User: A glutamine projects from a helix of the transglycosylase from Paenibacillus alvei, in the site where an 80-residue minibinder is modelled to sit.

The target sequence is: MSGIVTTCDTGCGKQFTIDDFQHLDVDNGKVKTYFICPHCKQEYLVFYADDEVRRLQWNIGVVQQLFADPRANHIEAARMESKIKEAIKARMDELRIQIEGEATT

The starting binder is: MKKKLGKKKLLKFFRKVLILITVFPDKKTRRVILQIAEQVMEMMEEYFEEDKDSGGKDTESLRAQFEYFKKKFEEFRKKR

Folding the sequences together gives this model.
């Protein structure tokens, strides 16, 4: 099986293949999702997640399926998606500050 | 000697990437996610081209999700 080819833009500039994302438990229920360039070991953070983020990601996935339903109100689905998106972003930002902010001292 | 992504894996990536381009991951990862999304779009176009005789409800639902994906990708690409 091959994966998706990308370029290590912030590291060595070489191409590498991504076939899945990596997950690491970084603090009691908080999981880091990322991938690594195998050549220079540059990490690419995708996000941090806790139970709240995982719940919201589930919810936004359900809402996004409404766009495949021609009988659904797509205007309301877009409003719901935007609200959930902002909640996910806010919590992910909080988690990143909590996890990475402590490492700066 | 590149190999194409398997059909099952492609669909998993498609769904994960749709969420990612909606939510906006880390700034450094944004350019890499754009590259991934572009490849997913190319692979999905090839998938529908090869499977063009499938007129089933599952295929039409997936096509609708792909049109939505393309819309979200353009929104993602335009943001700084």
């Amino acid at each position: 099986m091959s994966g998706i080819v990308t370029t290590c833009d912030t590291g060595c500039g070489k191409q590498f293949t991504i076939d899945d994302f990596q997950h690491l438990d970084v603090d009691n229920g908080k999981v880091k999702t990322y991938f690594i360039c195998p050549h220079c070991k540059q990490e690419y953070l995708v996000f941090y997640a806790d139970d709240e983020v995982r719940r919201l990601q589930w919810n936004i996935g359900v809402v996004q399926q409404l766009f495949a339903d021609p009988r659904a109100n797509h205007i309301e689905a877009a409003r719901m998606e935007s609200k959930i998106k902002e909640a996910i972003k806010a919590r992910m930002d909080e988690l990143r500050i909590q996890i990475e902010g402590e490492a700066t001292t | 000697m590149k190999k194409k992504l398997g059909k099952k894996k492609l669909l998993k990536f498609f769904r994960k990437v749709l969420i990612l381009i909606t939510v906006f991951p880390d700034k450094k990862t944004r350019r890499v996610i754009l590259q991934i999304a572009e490849q997913v779009m190319e692979m999905m176009e090839e998938y529908f081209e090869e499977d063009k005789d499938s007129g089933g409800k599952d295929t039409e639902s997936l096509r609708a999700q792909f049109e939505y994906f393309k819309k979200k990708f353009e929104e993602f690409r335009k943001k700084r």

How do they fit together?

Reply: All structures here, and every gain or loss in binding, come from computation, with no experiment to confirm them. Binder helices 1 and 3 meet that glutamine, target Gln64, and its helical surroundings. Helix 2 lies against the target's strands, including Ile4 through Thr7. Every substitution is in the binder, and each candidate is compared with the running best, initially the starting design.

User: What happens with Lys16Tyr and Asp26Tyr?

Reply: The pair is predicted to leave binding about the same. In helix 1, position 16 gives up a salt bridge to target Asp20, keeps target Phe21 and adds target His23 and Phe47. In the following loop, position 26 trades its salt bridge to target Arg96 for packing against target Leu45, Val46 and Arg96. New packing may offset the lost charge pairs. The starting design stays.

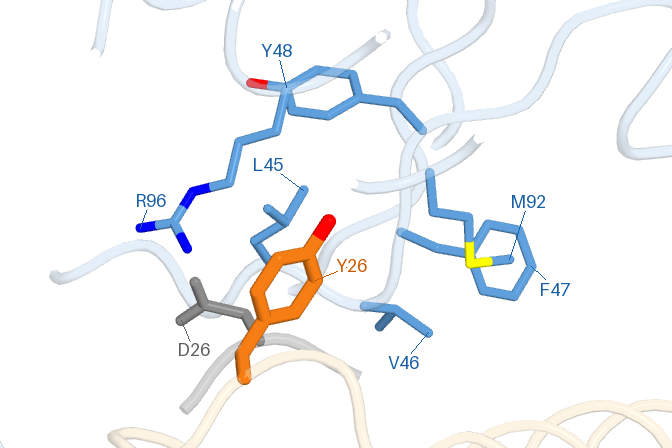
Asp26Tyr near target Leu45, Val46 and Arg96, with the old side chain gray, the new one orange and target residues blue. Here and below, any dashes link polar atoms that lie close in one sampled model; a bond that most other predictions lack is treated as absent in the text.

User: What about Ala64Gln, in helix 3?

Reply: Ala64Gln is expected neither to help nor to hurt. Both side chains rest against target Ala68, so the longer, polar glutamine finds no additional partner. It is not kept.

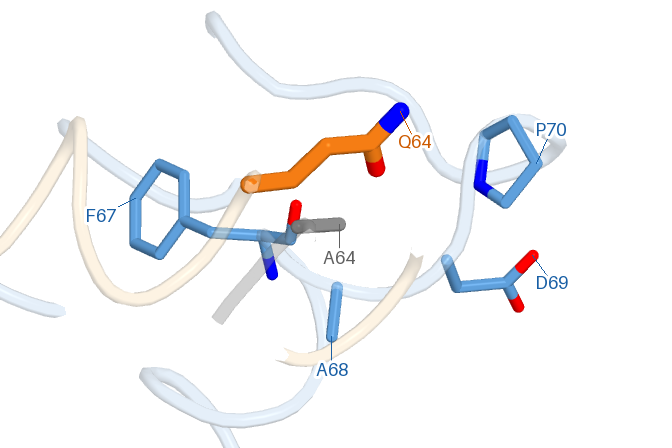
Ala64Gln beside target Phe67, Ala68 and Pro70.

User: And Lys28Arg, in helix 2?

Reply: This candidate is predicted to bind about as well, and is set aside. Lysine only grazes target Thr10 and Tyr44, whereas arginine forms a salt bridge with target Glu100. Binder Thr29 loses contact with target Phe35, however, which may cancel any benefit.

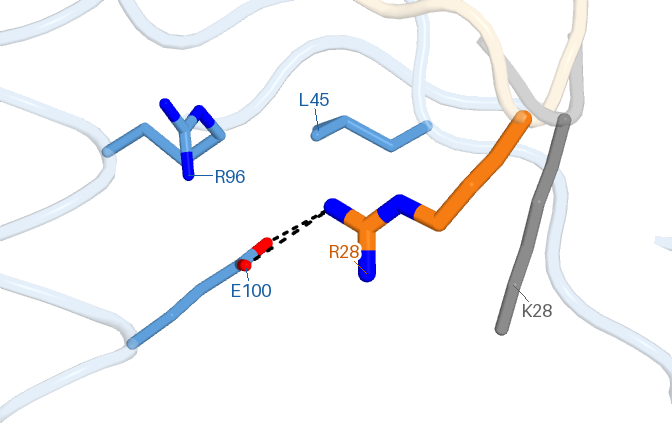
Lys28Arg with target Leu45, Arg96 and Glu100.

User: How do Leu5Pro and Thr29Val fare?

Reply: No real change in binding is predicted, and neither is kept. In helix 1, proline gives up leucine's packing against target Ser2, Gly3 and Ile4. In helix 2, valine retains target Tyr44 but loses target Phe35, and it has no hydroxyl to hydrogen-bond with the backbone of target Leu45. The contacts don't explain why these losses are tolerated.

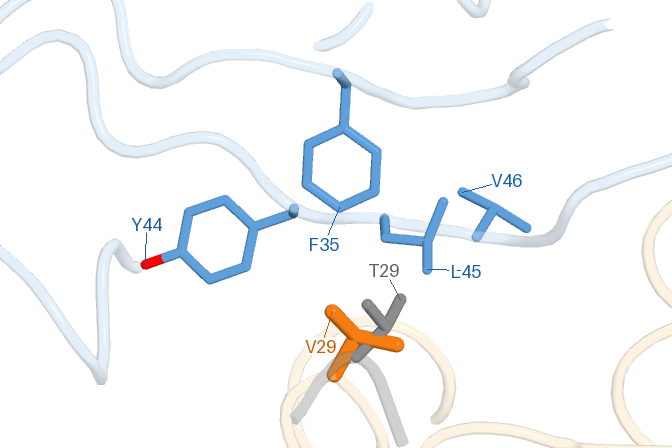
Thr29Val among target Phe35, Tyr44 and Leu45.

User: What do Lys2Gly and Tyr68Phe do?

Reply: They are expected to make little difference, so the running best stands. Binder Lys2, near the chain's start, merely brushes target Val5, and glycine has no lasting contact. In helix 3, phenylalanine preserves the packing against target Gln64 and Phe67 but loses the hydrogen bond to target Glu81, suggesting that tyrosine's hydroxyl contributes little.

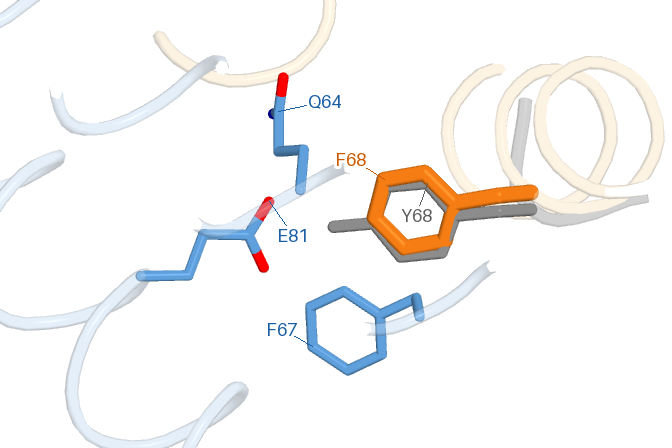
Tyr68Phe beside target Gln64, Phe67 and Glu81.

User: What about Phe13Lys with Leu20Trp?

Reply: Together they are predicted to destabilize the complex, and are dropped. Originally, helix 1 sets Phe13 against target Ile4, Ile18 and Asp19, and Leu20 against target Val46 and Phe47. The candidate cannot be placed reliably, so its contacts are unknown. Burying a charge or crowding in a large ring could each be responsible.

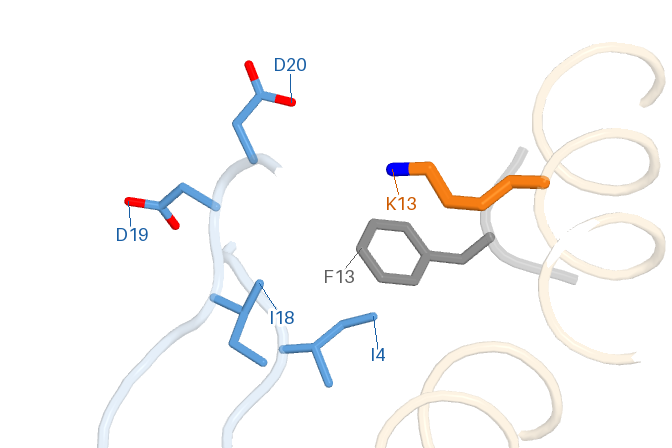
Phe13Lys with target Ile4, Ile18, Asp19 and Asp20.

User: And Val32Asn, in helix 2?

Reply: Val32Asn is predicted to stabilize the complex, and this candidate becomes the running best. Valine lies against target Thr6, Phe35 and Tyr44. Asparagine keeps the aromatic contacts while hydrogen-bonding to target Thr6 and the backbone of target Thr7. Its amide probably suits this spot because it satisfies polar groups along the strand without sacrificing packing.

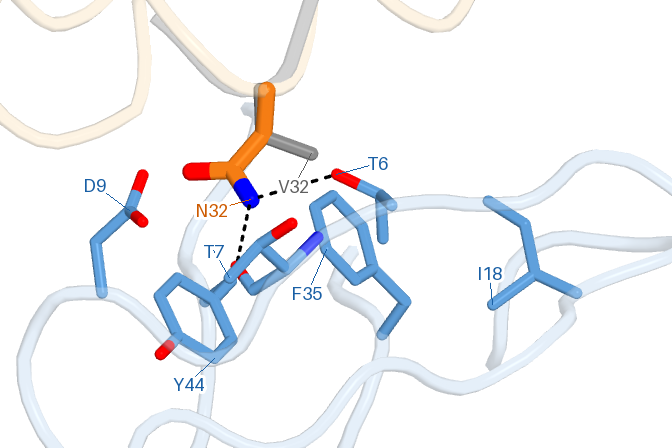
Val32Asn among target Thr6, Thr7, Phe35 and Tyr44.

User: What happens with Asp26Leu and Tyr68His?

Reply: The pair is expected to help, and both are carried forward. In the running best, binder Asp26 only skims target Leu45, while leucine settles against target Leu45, Val46 and Arg96. Histidine, smaller than tyrosine, retains the packing with target Gln64 and Phe67 and the hydrogen bond to target Glu81. Binder Thr22, Val23 and Pro25 also gain contacts with target Glu81, Lys85 and Met92, respectively. A closer nonpolar fit around the loop is plausible, but neither substitution can be credited alone.

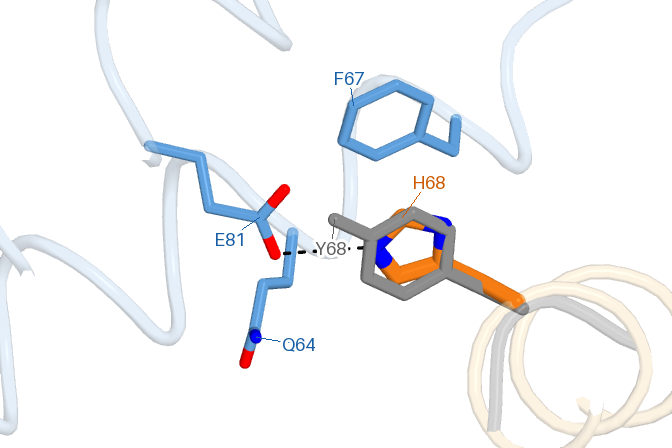
Tyr68His beside target Gln64, Phe67 and Glu81.

User: What does Lys2His do?

Reply: Predicted binding is essentially unchanged, and lysine stays. Neither side chain makes a lasting contact with the target, so this position appears to lie outside the working interface.

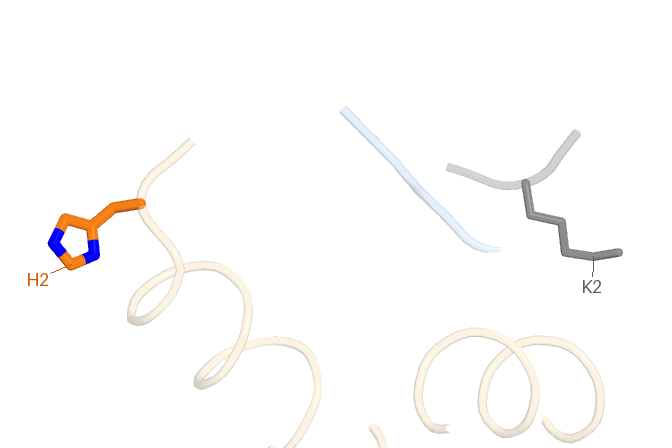
Lys2His, with the old binder laid onto the new pose and no target residue near enough to draw.

User: How does Thr22Asp fare, in helix 1?

Reply: It is predicted to bind far worse, so threonine stays. Threonine hydrogen-bonds to target Gln64 and nestles against target Glu81 and Lys85. Aspartate gains a salt bridge to that lysine but loses the other contacts, and the neighbouring binder loop loses target Met92 and Val46. The missing hydrogen bond and a negative charge near target Glu81 probably outweigh the new charge pair.

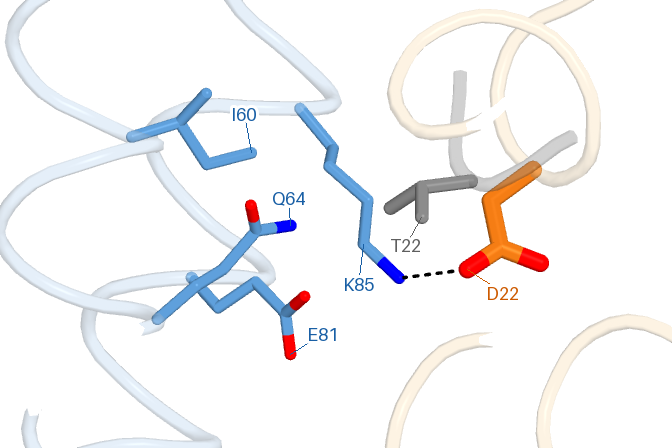
Thr22Asp among target Gln64, Glu81 and Lys85.

User: And Val23Thr with His68Tyr?

Reply: These substitutions are expected to hurt, and are not kept. At the end of helix 1, valine contacts target Lys85, Ile88 and Lys89, but threonine retains only the isoleucine. Tyrosine keeps histidine's contacts and adds packing against target Glu81, which binder Thr22 loses. A hydroxyl may fit poorly among the hydrocarbon groups around position 23, though the larger ring at 68 could also contribute.

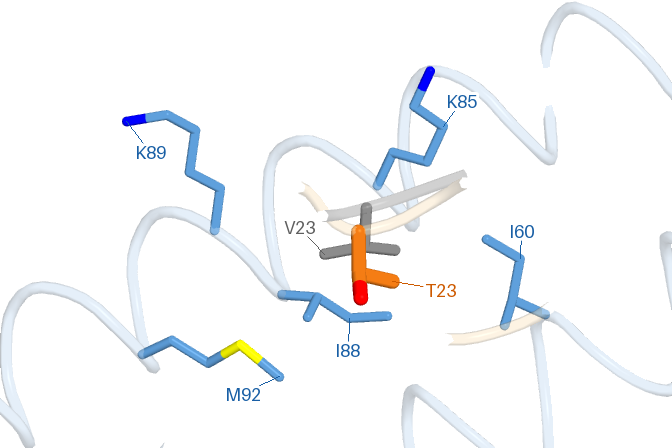
Val23Thr near target Lys85, Ile88 and Lys89.

User: What about Ile36Ala, in helix 2?

Reply: Ile36Ala is predicted to destabilize the complex. Isoleucine covers a hydrophobic patch formed by target Ile4, Ile18 and Phe35, whereas alanine scarcely reaches target Ile4. Trimming the side chain to a methyl group likely leaves a gap, and isoleucine is retained.

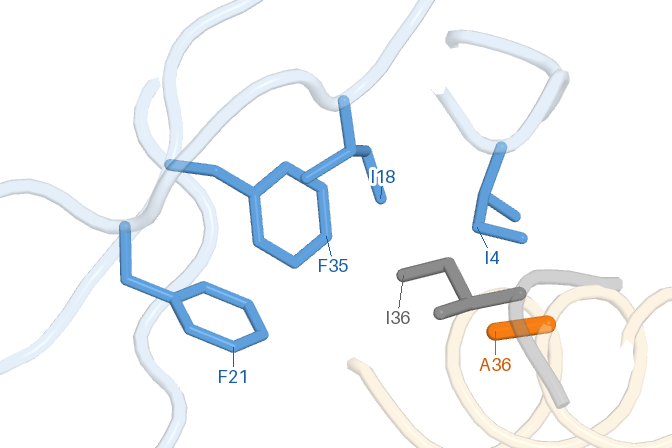
Ile36Ala with target Ile4, Ile18, Phe21 and Phe35.

User: What do Pro25Arg and Gln39Met do?

Reply: They are expected to hurt greatly, and both are discarded. In the running best, loop residue Pro25 touches target Met92, while Gln39 in helix 2 lies against target Ile4 and Val5 and hydrogen-bonds to the latter's backbone. Methionine lacks the amide for that bond. With no trustworthy placement of the candidate, though, the cause remains uncertain.

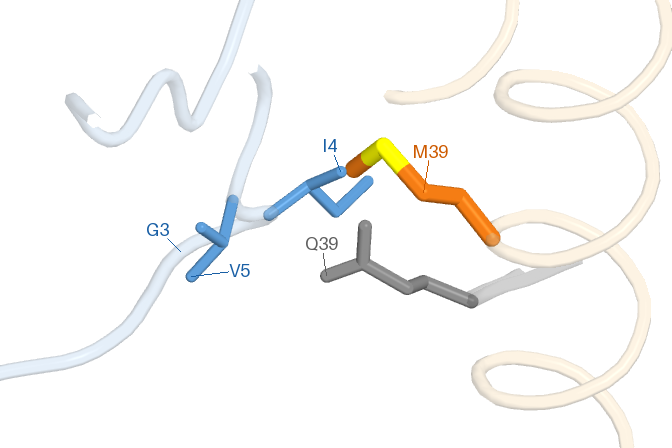
Gln39Met near target Gly3, Ile4 and Val5, with the candidate laid onto the earlier design's pose.

User: How about Lys16Gln and Ile19Thr, both in helix 1?

Reply: This candidate is predicted to bind worse, leaving the running best in place. Glutamine replaces the salt bridge to target Asp20 with packing against target Phe21. Isoleucine sits against target Gln57 and Ile60, which the shorter threonine hardly reaches. Since the earlier candidate with Lys16Tyr tolerates losing that bridge, position 19 may matter more, but it is not tested alone.

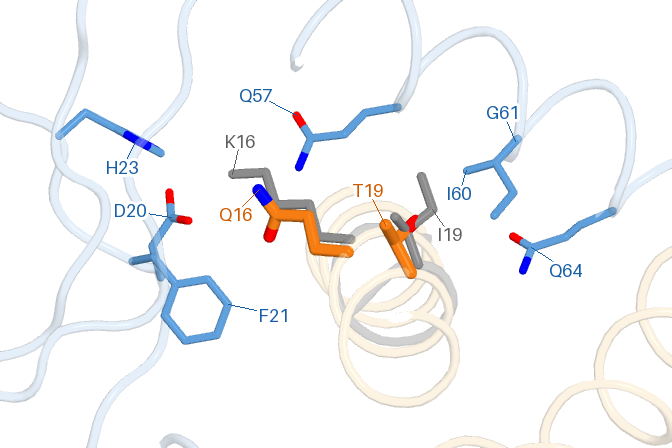
Ile19Thr and Lys16Gln with target Asp20, Phe21, Gln57 and Ile60.

User: What happens with Leu18Glu and Pro25Asp?

Reply: The pair is predicted to destabilize the complex, and is dropped. In helix 1, glutamate touches target Gln64 just as leucine does. In the loop, aspartate loses proline's contact with target Met92 and only grazes target Lys89. Neither acid forms a salt bridge with the target, so the cost may come from partly shielding unpaired charges from water.

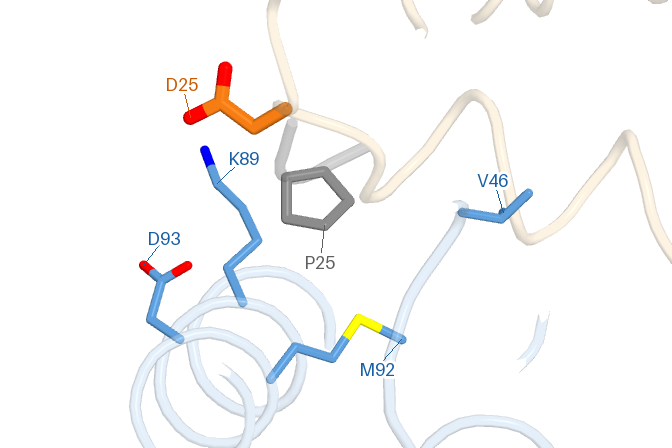
Pro25Asp near target Lys89, Met92 and Asp93.

User: And Pro25Asn with Ala64Leu?

Reply: This candidate is predicted to bind better and becomes the running best. Asparagine lets go of target Met92 and finds no steady partner, while leucine keeps target Ala68 and extends to target Pro70. Elsewhere, binder Ile19 gains target Gly61, and binder Lys9 loses a salt bridge to target Asp19. Leucine's added reach is a plausible explanation, although replacing proline could also relax the loop.

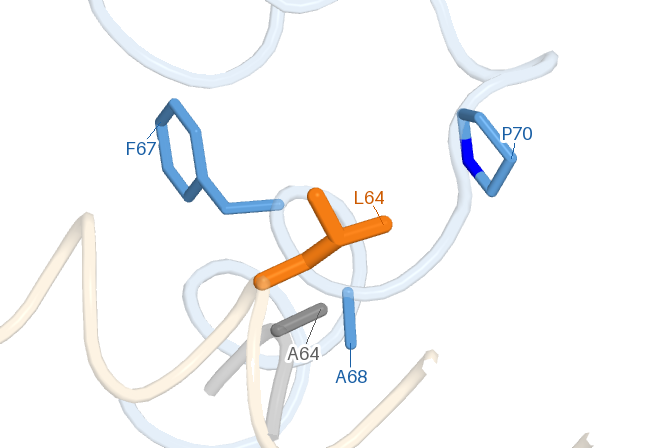
Ala64Leu beside target Phe67, Ala68 and Pro70.

User: What about Ser61Thr and Leu64Arg, in helix 3?

Reply: They are expected to have little net effect, and neither is kept. Threonine loses serine's hydrogen bond to the backbone of target Ala68. Arginine maintains leucine's packing against target Ala68 and Pro70, perhaps through its hydrocarbon stem, which suggests that reach matters more here than identity.

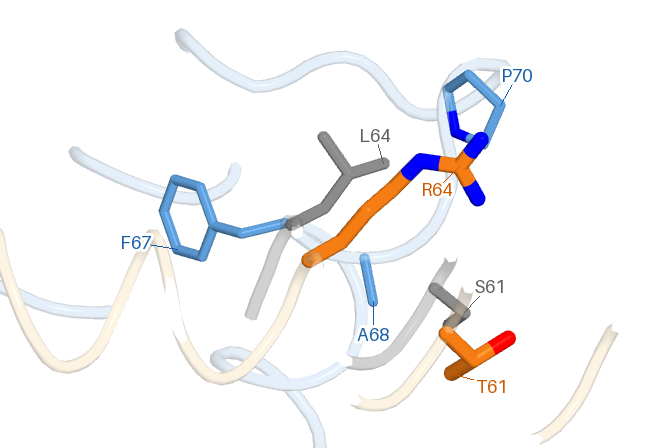
Leu64Arg and Ser61Thr beside target Phe67, Ala68 and Pro70.

User: Which design is best overall?

Reply: The one carrying Pro25Asn, Asp26Leu, Val32Asn, Ala64Leu and Tyr68His is predicted to bind far better than the start, and its interface is modelled with confidence.

Its sequence is: MKKKLGKKKLLKFFRKVLILITVFNLKKTRRNILQIAEQVMEMMEEYFEEDKDSGGKDTESLRLQFEHFKKKFEEFRKKR

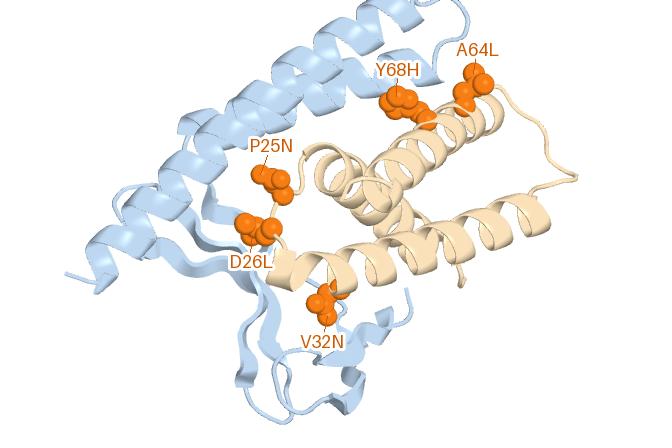
The whole final complex, with the target pale blue, the binder pale orange and side chains that differ from the start as orange spheres.

User: What does this target want from a binder?

Reply: Along the target's strand from Val5 to Thr7, the predictions favor amides that hydrogen-bond to its backbone: binder Asn32, Gln35 and Gln39. Asn32 is the only improvement traced to a single substitution. Beside these, they favor substantial hydrophobic side chains at binder positions 13, 20 and 36, covering target Ile4, Phe21, Val46 and Phe47.

Against the target's helices, they favor a small, neutral hydrogen-bonding residue, binder Thr22, facing target Gln64 and flanked by nonpolar binder Ile19 and Val23. Binder Leu26 against target Leu45, binder His68 beside target Phe67 and Glu81, and a side chain at position 64 that reaches target Pro70 also look useful, though that evidence comes from paired substitutions.

The clearest things to avoid are aspartate at binder position 22 and a tiny side chain at 36. Charges at 13, 18 or 25, threonine at 19 or 23, tryptophan at 20 and methionine at 39 are suspect, each appearing in a pair predicted to bind worse. A new salt bridge is not enough by itself: the predictions favor preserving the central packing and hydrogen bonds, then adding to them.